The target is an N-acetyltransferase from Roseovarius.

Target sequence: MSQSLTALRPVAERDHPVLSELRQDVVLQRMLLGAAEPITEPVADWLTRRAAAGWIMTVTDAADTCLGYVQLFDRHDNNRTAWFGICLALQARGRGHGRAATLQTLEIARTEMNLRKVSLKVRADNPASRLYSRLGFRAVGTQRAEYDDGATLHDVVIMEYLFDGRSAA

Starting minibinder: MSEEEIDFINEIALILYRAVKKLARKLRKELSENADDEEAKEIKRALLYLEQELMYYYFMIMDWLEEEEEEERE

Predicted starting complex, target first:
Amino acid sequence: MSQSLTALRPVAERDHPVLSELRQDVVLQRMLLGAAEPITEPVADWLTRRAAAGWIMTVTDAADTCLGYVQLFDRHDNNRTAWFGICLALQARGRGHGRAATLQTLEIARTEMNLRKVSLKVRADNPASRLYSRLGFRAVGTQRAEYDDGATLHDVVIMEYLFDGRSAA
Amino acid sequence: MSEEEIDFINEIALILYRAVKKLARKLRKELSENADDEEAKEIKRALLYLEQELMYYYFMIMDWLEEEEEEERE
């Protein structure tokens, strides 16, 4: 079965133009709970901060094309929990990459980071919540009027994925 | 739906989204060059709203395609 031609790898310098384009797309970012105004920070400085605070990987296709990124952040060692984020380029959406990248991130969270739970936030009207539900995330609450995109206040749904059973000790 | 049909819809949706986005931004720029008119200000706001709604519908279409692709695995 080769439907998932999606891989995760460390961020490379060659990815920076794509990552910068994604972060600067304000309309896209508003759907993803990101910055509501244009970002001028160089992507390299952002990556330095993200490496210090968490885990970030490039999502690629079979040709090693940068399709976007995934993150695990706000990791809590004692509780064995973290938060998940994903941002894909427009041309990479609707092709199975989001599902595959999420599942691969969950596997890394379970096996390499020994996490019990991965959480995420999604704008209530973003249909990605349907994908997350199909993958096994469950909604646990709605933060009303949480995200201000500069024009509208949006509700934000919190979803969680609990791994089946405890870590393989 | 076949993988070829999914790819075709994805490509068409992206082309249309980018074309409308480019037109909306061009029109907003031209309207700003004559910025004193209250009607021009109203149209600029409508074009920004259009761009935001197009992104929302793009996400809706991509979610539909994602679900169709998953169902073919079954």
């Amino acid at each position: 079965m080769s439907q998932s031609l999606t891989a995760l790898r460390p961020v490379a310098e060659r990815d920076h133009p794509v990552l910068s384009e994604l972060r600067q797309d304000v309309v896209l970012q508003r759907m993803l709970l990101g910055a509501a105004e244009p970002i001028t920070e160089p992507v390299a400085d952002w990556l330095t901060r993200r490496a210090a605070a968490g885990w970030i990987m490039t999502v690629t296709d079979a040709a090693d094309t940068c399709l976007g990124y995934v993150q695990l952040f706000d990791r809590h060692d004692n509780n064995r929990t973290a938060w998940f984020g994903i941002c894909l380029a427009l041309q990479a959406r609707g092709r199975g990459h989001g599902r595959a990248a999420t599942l691969q991130t969950l596997e890394i969270a379970r096996t390499e980071m020994n996490l019990r739970k991965v959480s995420l936030k999604v704008r209530a009207d973003n249909p990605a919540s349907r994908l997350y539900s199909r993958l096994g995330f469950r909604a646990v609450g709605t933060q009303r009027a949480e995200y201000d995109d500069g024009a509208t206040l949006h509700d934000v749904v919190i979803m969680e994925y609990l791994f089946d059973g405890r870590s393989a000790a | 739906m076949s993988e070829e049909e999914i790819d075709f819809i994805n490509e068409i949706a992206l082309i249309l989204y980018r074309a409308v986005k480019k037109l909306a931004r061009k029109l907003r720029k031209e309207l700003s060059e004559n910025a004193d008119d209250e009607e021009a200000k109203e149209i600029k706001r409508a074009l920004l709203y259009l761009e935001q709604e197009l992104m929302y519908y793009y996400f809706m279409i991509m979610d539909w395609l994602e679900e169709e692709e998953e169902e073919e695995r079954e």

All structures here are computed, and every binding outcome is a prediction drawn from them, not a measurement.

## Design 1

Problem: Binder Leu14, on helix 1, rests against target Leu90 and Gln91. What does swapping leucine 14 to phenylalanine do?

Solution: The swap is predicted to be beneficial, and this design becomes the incumbent, the best so far. Phe14 meets the same residues, perhaps covering them more fully. Nearby, binder Arg25 gains a salt bridge to target Asp25, while binder Arg18 loses a hydrogen bond.

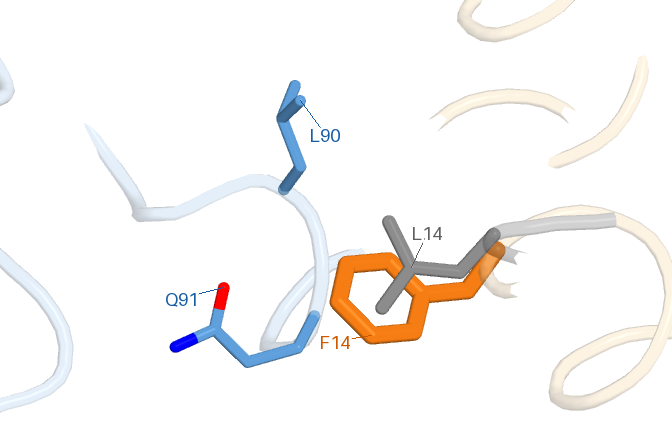
Leucine 14 to phenylalanine, with the old side chain gray, the new orange, and target Leu90 and Gln91 blue. Throughout, dashed lines are the polar contacts of just the one model drawn; the text follows the consensus of the predictions, so the two can differ.

## Design 2

Problem: On helix 2, binder Gln52 touches target Val27, and binder Glu66 hydrogen-bonds to the target backbone at Arg95 and Gly96. How do glutamine 52 to methionine and glutamate 66 to aspartate fare?

Solution: Predicted to be beneficial, both swaps join the incumbent. Those contacts persist, and Asp66 lies against target Gly94. Methionine may suit the nonpolar valine, and a shorter acid the loop, but neither swap is tested alone.

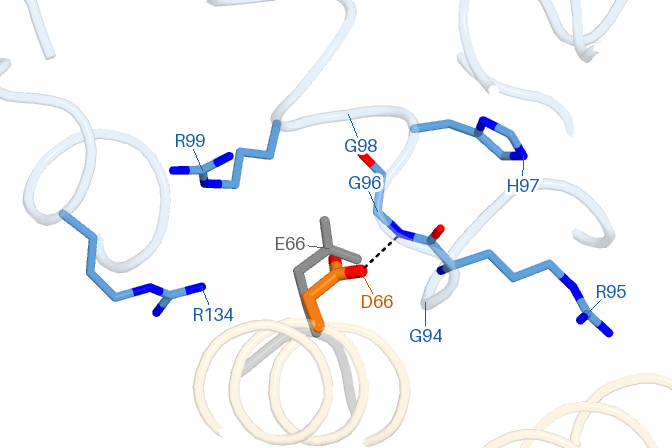
Glutamate 66 to aspartate, beside target Gly94, Arg95 and Gly96.

## Design 3

Problem: Binder Met55 nestles among target Val27, Leu28 and Leu90, and binder Met62 against target Arg93 and Gly94. What follows from methionine 55 to glutamine with methionine 62 to tyrosine?

Solution: The pair is predicted to be strongly deleterious and is dropped. No reliable binding arrangement emerges. A polar amide may suit the greasy patch poorly, or tyrosine may crowd the loop.

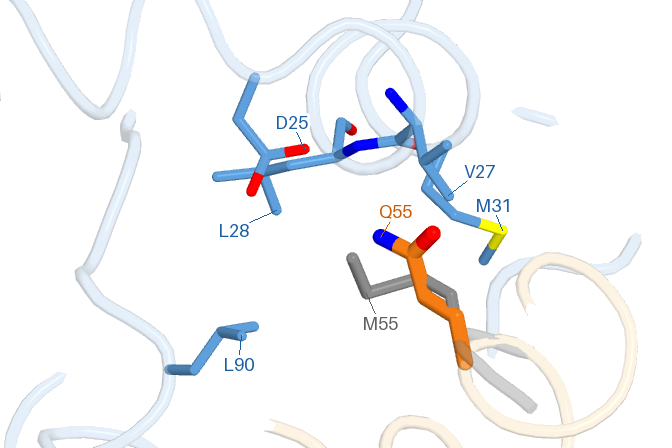
Methionine 55 to glutamine, overlaid on the incumbent's pose near target Val27, Leu28 and Leu90.

## Design 4

Problem: Binder Met55 fills that same patch, while binder Asp63 touches target Pro127 and forms salt bridges with Arg130 and Arg134. What about methionine 55 to tyrosine with aspartate 63 to lysine?

Solution: The prediction is strongly deleterious, so the incumbent stays. The binder's placement is uncertain. Ring bulk and repulsion between lysine and the target arginines are both plausible causes.

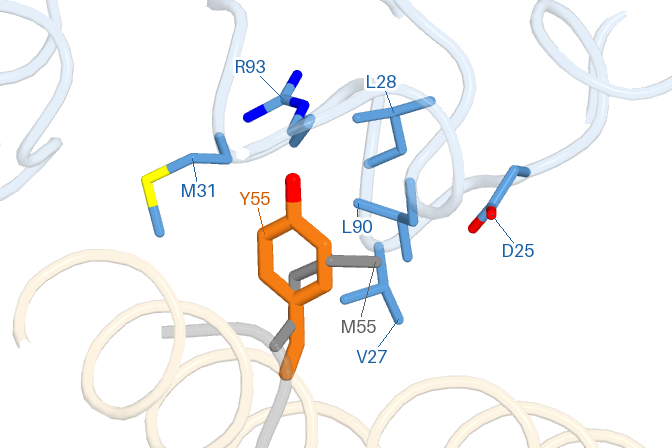
Methionine 55 to tyrosine, near target Val27, Leu28 and Leu90.

## Design 5

Problem: Binder Phe59 sits among target Leu28, Met31, Leu32, Arg93, Asn126 and Pro127; binder Glu69 grazes the target's Gly94 loop. How do phenylalanine 59 to tyrosine and glutamate 69 to serine fare?

Solution: They are predicted to be strongly deleterious and are discarded. Tyr59 hydrogen-bonds to target Arg93 but loses Leu28, Leu32 and Asn126, and Ser69 makes no lasting contact. The largely nonpolar pocket may resist a hydroxyl, though serine could contribute.

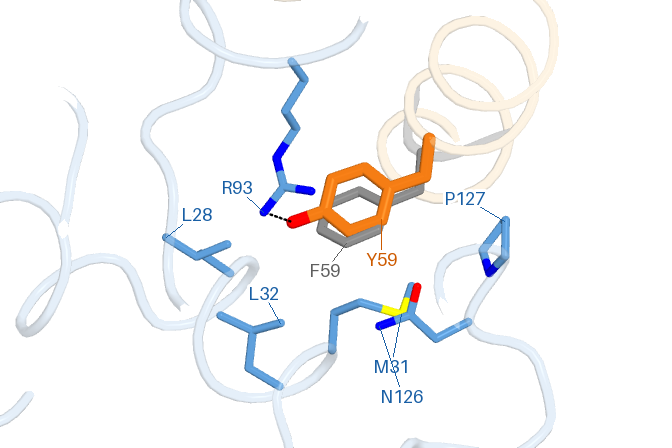
Phenylalanine 59 to tyrosine, among target Leu28, Met31, Leu32 and Arg93.

## Design 6

Problem: Binder Leu48 brushes target Val27 and Arg30. Binder Tyr58 leans on target Leu90 and Arg93, hydrogen-bonding to the former's backbone. What do leucine 48 to tryptophan and tyrosine 58 to arginine do?

Solution: The incumbent stands, as the predicted effect is strongly deleterious. The modeled complex is too uncertain to interpret. Arginine might repel target Arg93, or tryptophan might not fit.

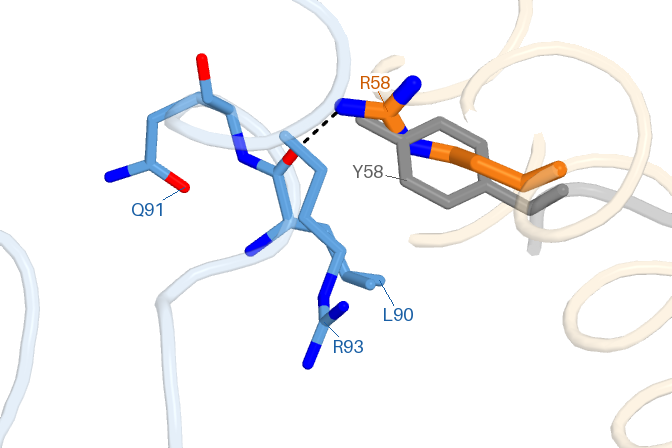
Tyrosine 58 to arginine, near target Leu90, Gln91 and Arg93.

## Design 7

Problem: Binder Tyr56 touches target Asp125, and binder Asp63 pairs with target Arg130 and Arg134. What comes of tyrosine 56 to histidine with aspartate 63 to glutamate?

Solution: This design is predicted to be neutral and is not kept. His56 adds contact with target Met31 and a hydrogen bond to Asp125's backbone. Glu63 touches target Arg130 but bridges only to Arg134. Gains and losses may cancel.

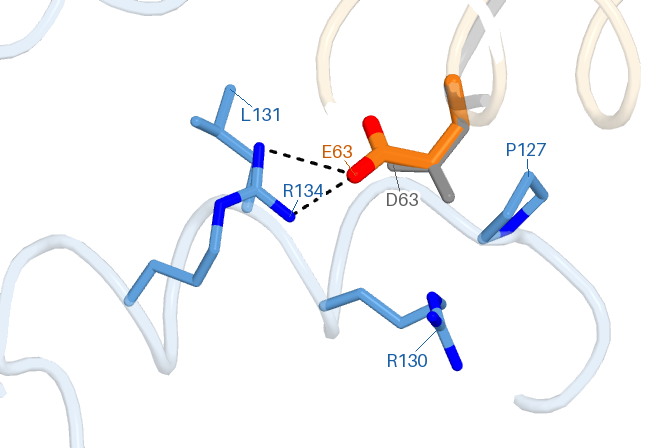
Aspartate 63 to glutamate, near target Pro127, Arg130 and Arg134.

## Design 8

Problem: Binder Asp63 and Glu67 both engage target Arg130 and Arg134. How do aspartate 63 to glycine and glutamate 67 to lysine compare with the incumbent?

Solution: Predicted to be deleterious, they are set aside. Gly63 only skims target Pro127, and Lys67 rests on target Arg134. The lost salt bridges probably matter, and glycine may also loosen the helix.

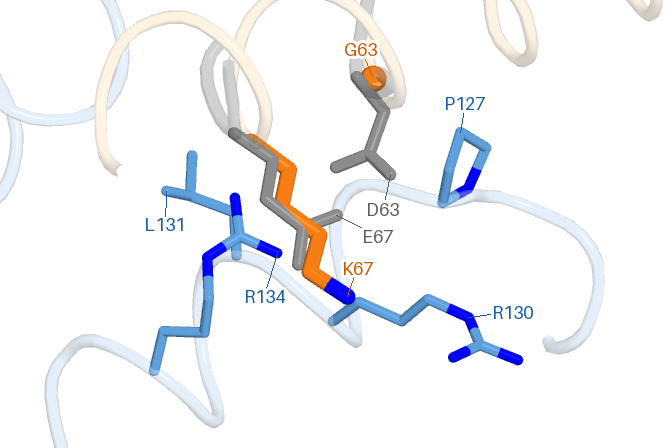
Aspartate 63 to glycine and glutamate 67 to lysine, facing target Arg130 and Arg134.

## Design 9

Problem: Binder Glu51 touches target Val27 near the like-charged Asp25, and binder Asp63 bridges the target's arginine pair. What about glutamate 51 to alanine with aspartate 63 to glutamate?

Solution: The combination is predicted to be strongly deleterious and is rejected. Ala51 still touches target Val27, and Glu63 behaves as in design 7. Farther away, binder Asn10 loses its hydrogen bonds to the target loop. The local contacts do not explain so large a decline.

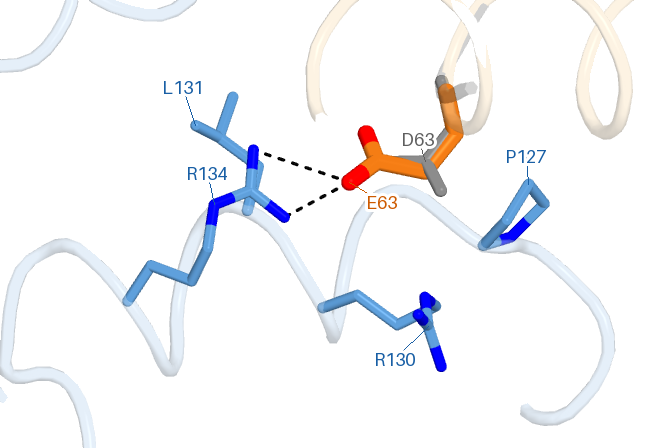
Aspartate 63 to glutamate, beside target Arg130 and Arg134.

## Design 10

Problem: Binder Glu67 pairs with target Arg130, while binder Glu69 skirts the target's Gly94 loop. What do glutamate 67 to tyrosine and glutamate 69 to tyrosine do?

Solution: The prediction is neutral, leaving the incumbent in place. Tyr67 loses the salt bridge but still touches target Arg134. Tyr69 hydrogen-bonds to target Ser4 and lies on Arg95 and Gly96, possibly compensating.

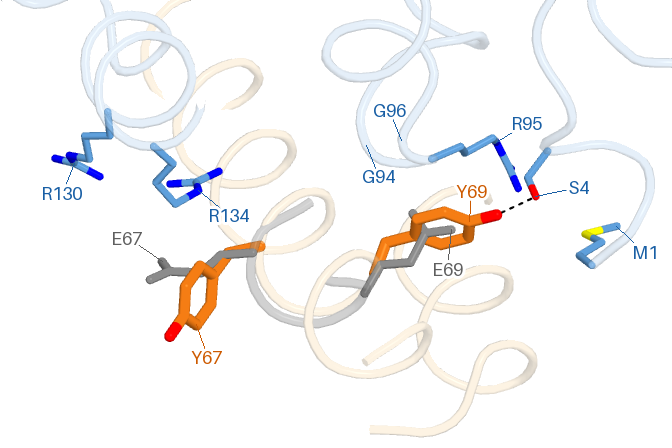
Glutamates 67 and 69 to tyrosine, near target Ser4, Arg95 and Arg134.

## Design 11

Problem: Binder Asp63 bridges target Arg130 and Arg134, and binder Glu69 hardly reaches the target loop. How do aspartate 63 to glutamate and glutamate 69 to arginine fare?

Solution: Together they are predicted to be beneficial, giving a new incumbent. Glu63 keeps the bridge to target Arg134. Arg69 hydrogen-bonds to the backbone of target Gly94 and lies along Arg95, contacts that may outweigh repulsion between the arginines.

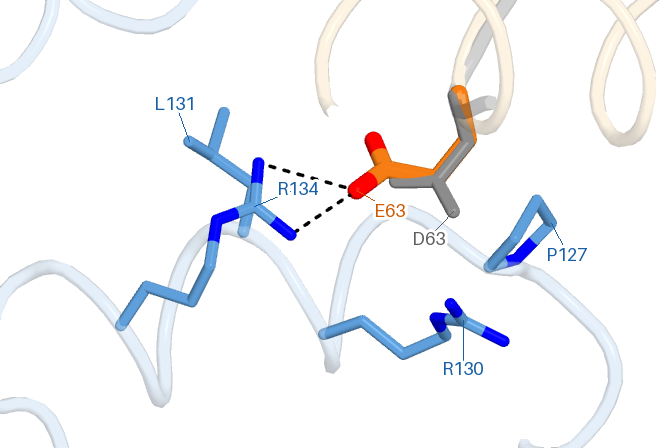
Aspartate 63 to glutamate, with target Pro127, Arg130 and Arg134.

## Design 12

Problem: Binder Asn10 hydrogen-bonds to target Arg93, Gly94 and Arg95, and binder Met62 covers the first two. What follows from asparagine 10 to valine with methionine 62 to alanine?

Solution: The swaps are predicted to be deleterious and are dropped. Val10 touches the loop without hydrogen bonds, and Ala62 no longer reaches target Gly94. Either loss could be responsible.

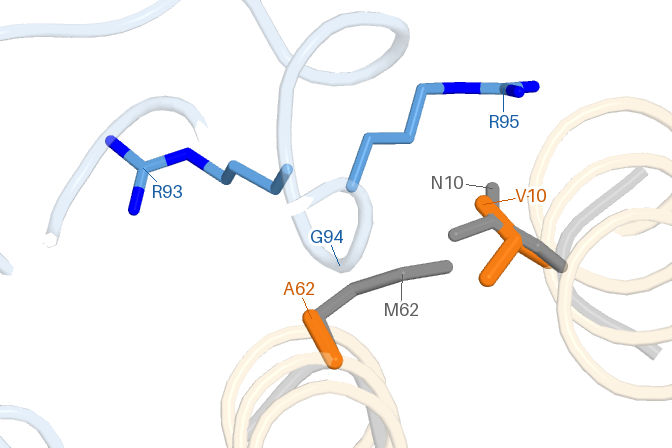
Asparagine 10 to valine and methionine 62 to alanine, by target Arg93, Gly94 and Arg95.

## Design 13

Problem: Binder Asn10 bonds to that loop, and binder Tyr56 now touches target Met31 and Asp125. What if asparagine 10 to valine accompanies tyrosine 56 to histidine?

Solution: The predicted effect is neutral, so the incumbent holds. Val10 again forfeits the hydrogen bonds, while His56 gains one to the backbone of target Asp125. This suggests that shrinking Met62 is the costlier swap in design 12, unless histidine compensates here.

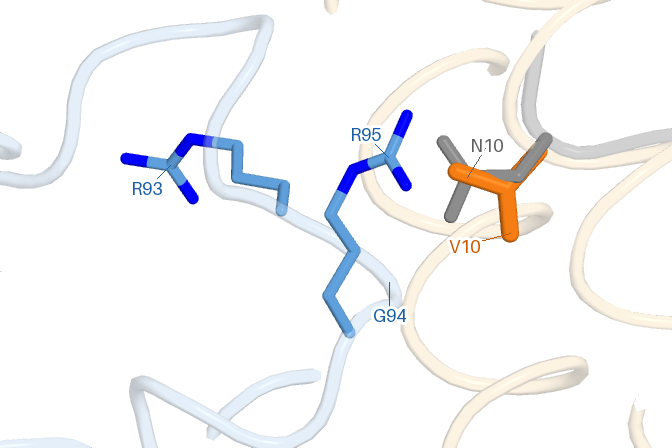
Asparagine 10 to valine, beside target Arg93, Gly94 and Arg95.

## Design 14

Problem: Binder Tyr56 rests on target Met31 and Asp125. What does tyrosine 56 to phenylalanine do alone?

Solution: It is predicted to be neutral and is not adopted. Phe56 keeps both contacts, so the hydroxyl appears dispensable.

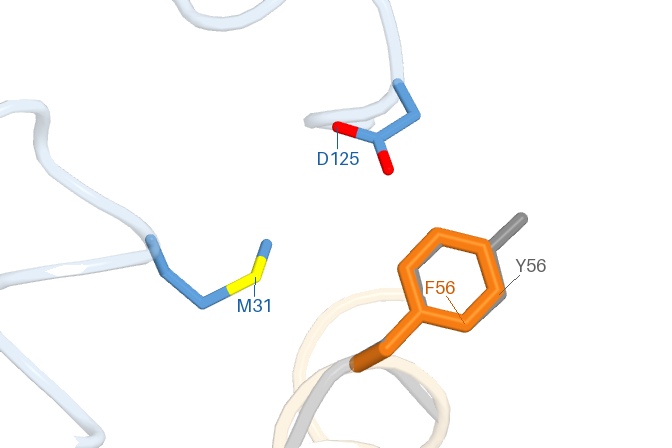
Tyrosine 56 to phenylalanine, near target Met31 and Asp125.

## Design 15

Problem: Binder Phe14 covers target Leu90 and Gln91, and binder Met62 meets target Arg93 and Gly94. What about phenylalanine 14 to glutamine with methionine 62 to leucine?

Solution: This design, predicted to be strongly deleterious, is discarded. Gln14 hydrogen-bonds to the backbone of target Gln91 but leaves Leu90, while Leu62 retains methionine's partners. Lost nonpolar contact is a likely cause, although leucine's branching may also matter.

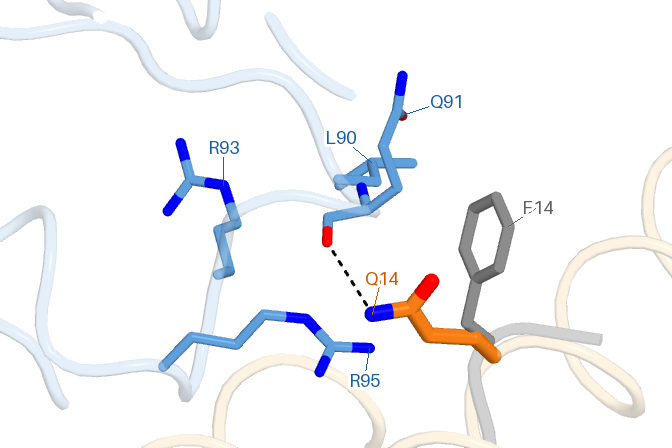
Phenylalanine 14 to glutamine, beside target Leu90 and Gln91.

## Design 16

Problem: Binder Tyr56 touches target Met31 and Asp125, and binder Glu63 pairs with target Arg134. How do tyrosine 56 to phenylalanine and glutamate 63 to aspartate fare?

Solution: They are predicted to be neutral, and the incumbent remains. Phe56 keeps its contacts, and Asp63 regains the bridge to target Arg130. Given design 14, either acid seems to serve, which points to Arg69 as the source of design 11's gain.

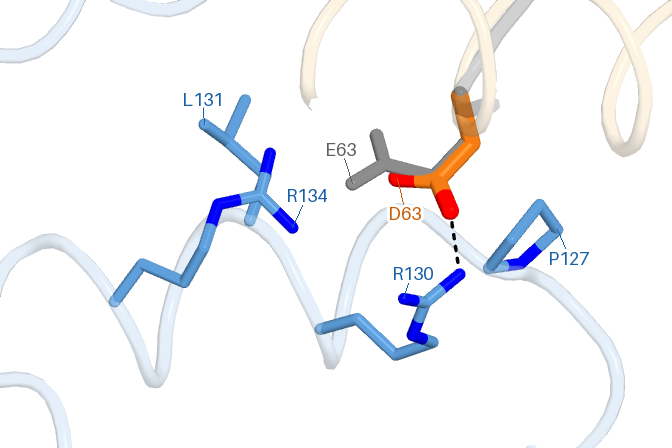
Glutamate 63 to aspartate, facing target Arg130 and Arg134.

## What the target wants

The best overall is design 11: MSEEEIDFINEIAFILYRAVKKLARKLRKELSENADDEEAKEIKRALLYLEMELMYYYFMIMEWLDEEREEERE

It carries Phe14, Met52, Glu63, Asp66 and Arg69, together predicted to be strongly beneficial relative to the start, and its interface is modeled with confidence.

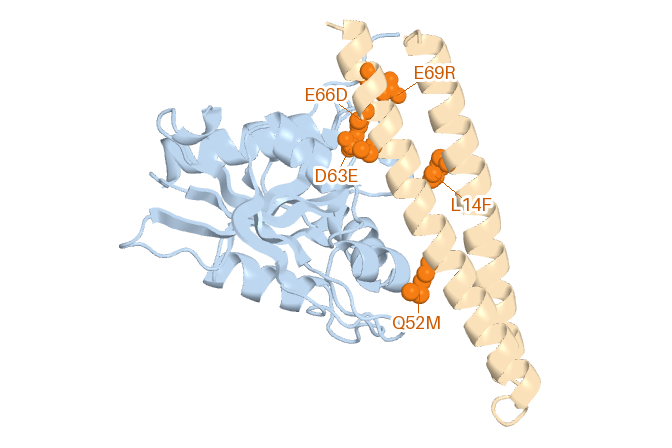
The final complex, with the target pale blue, the binder pale orange, and side chains changed from the start as orange spheres.

The predictions favor a nonpolar center, with binder Met55 and Phe59 on the patch around target Leu28, and binder Phe14 and Tyr58 on target Leu90. Along the target loop from Arg93 to Gly96, they favor binder Met62 for packing, with Asp66 and Arg69 for backbone hydrogen bonds. Opposite target Arg130 and Arg134, they favor an acid of either length at binder position 63. Binder position 56 accepts several rings, and positions 10 and 67 show some tolerance.

The evidence on what to avoid comes from paired swaps, so blame is tentative. The predictions disfavor added polarity at binder positions 14, 55 and 59, arginine at 58, a very small side chain at 62, and removal of the acid at 51 or 63.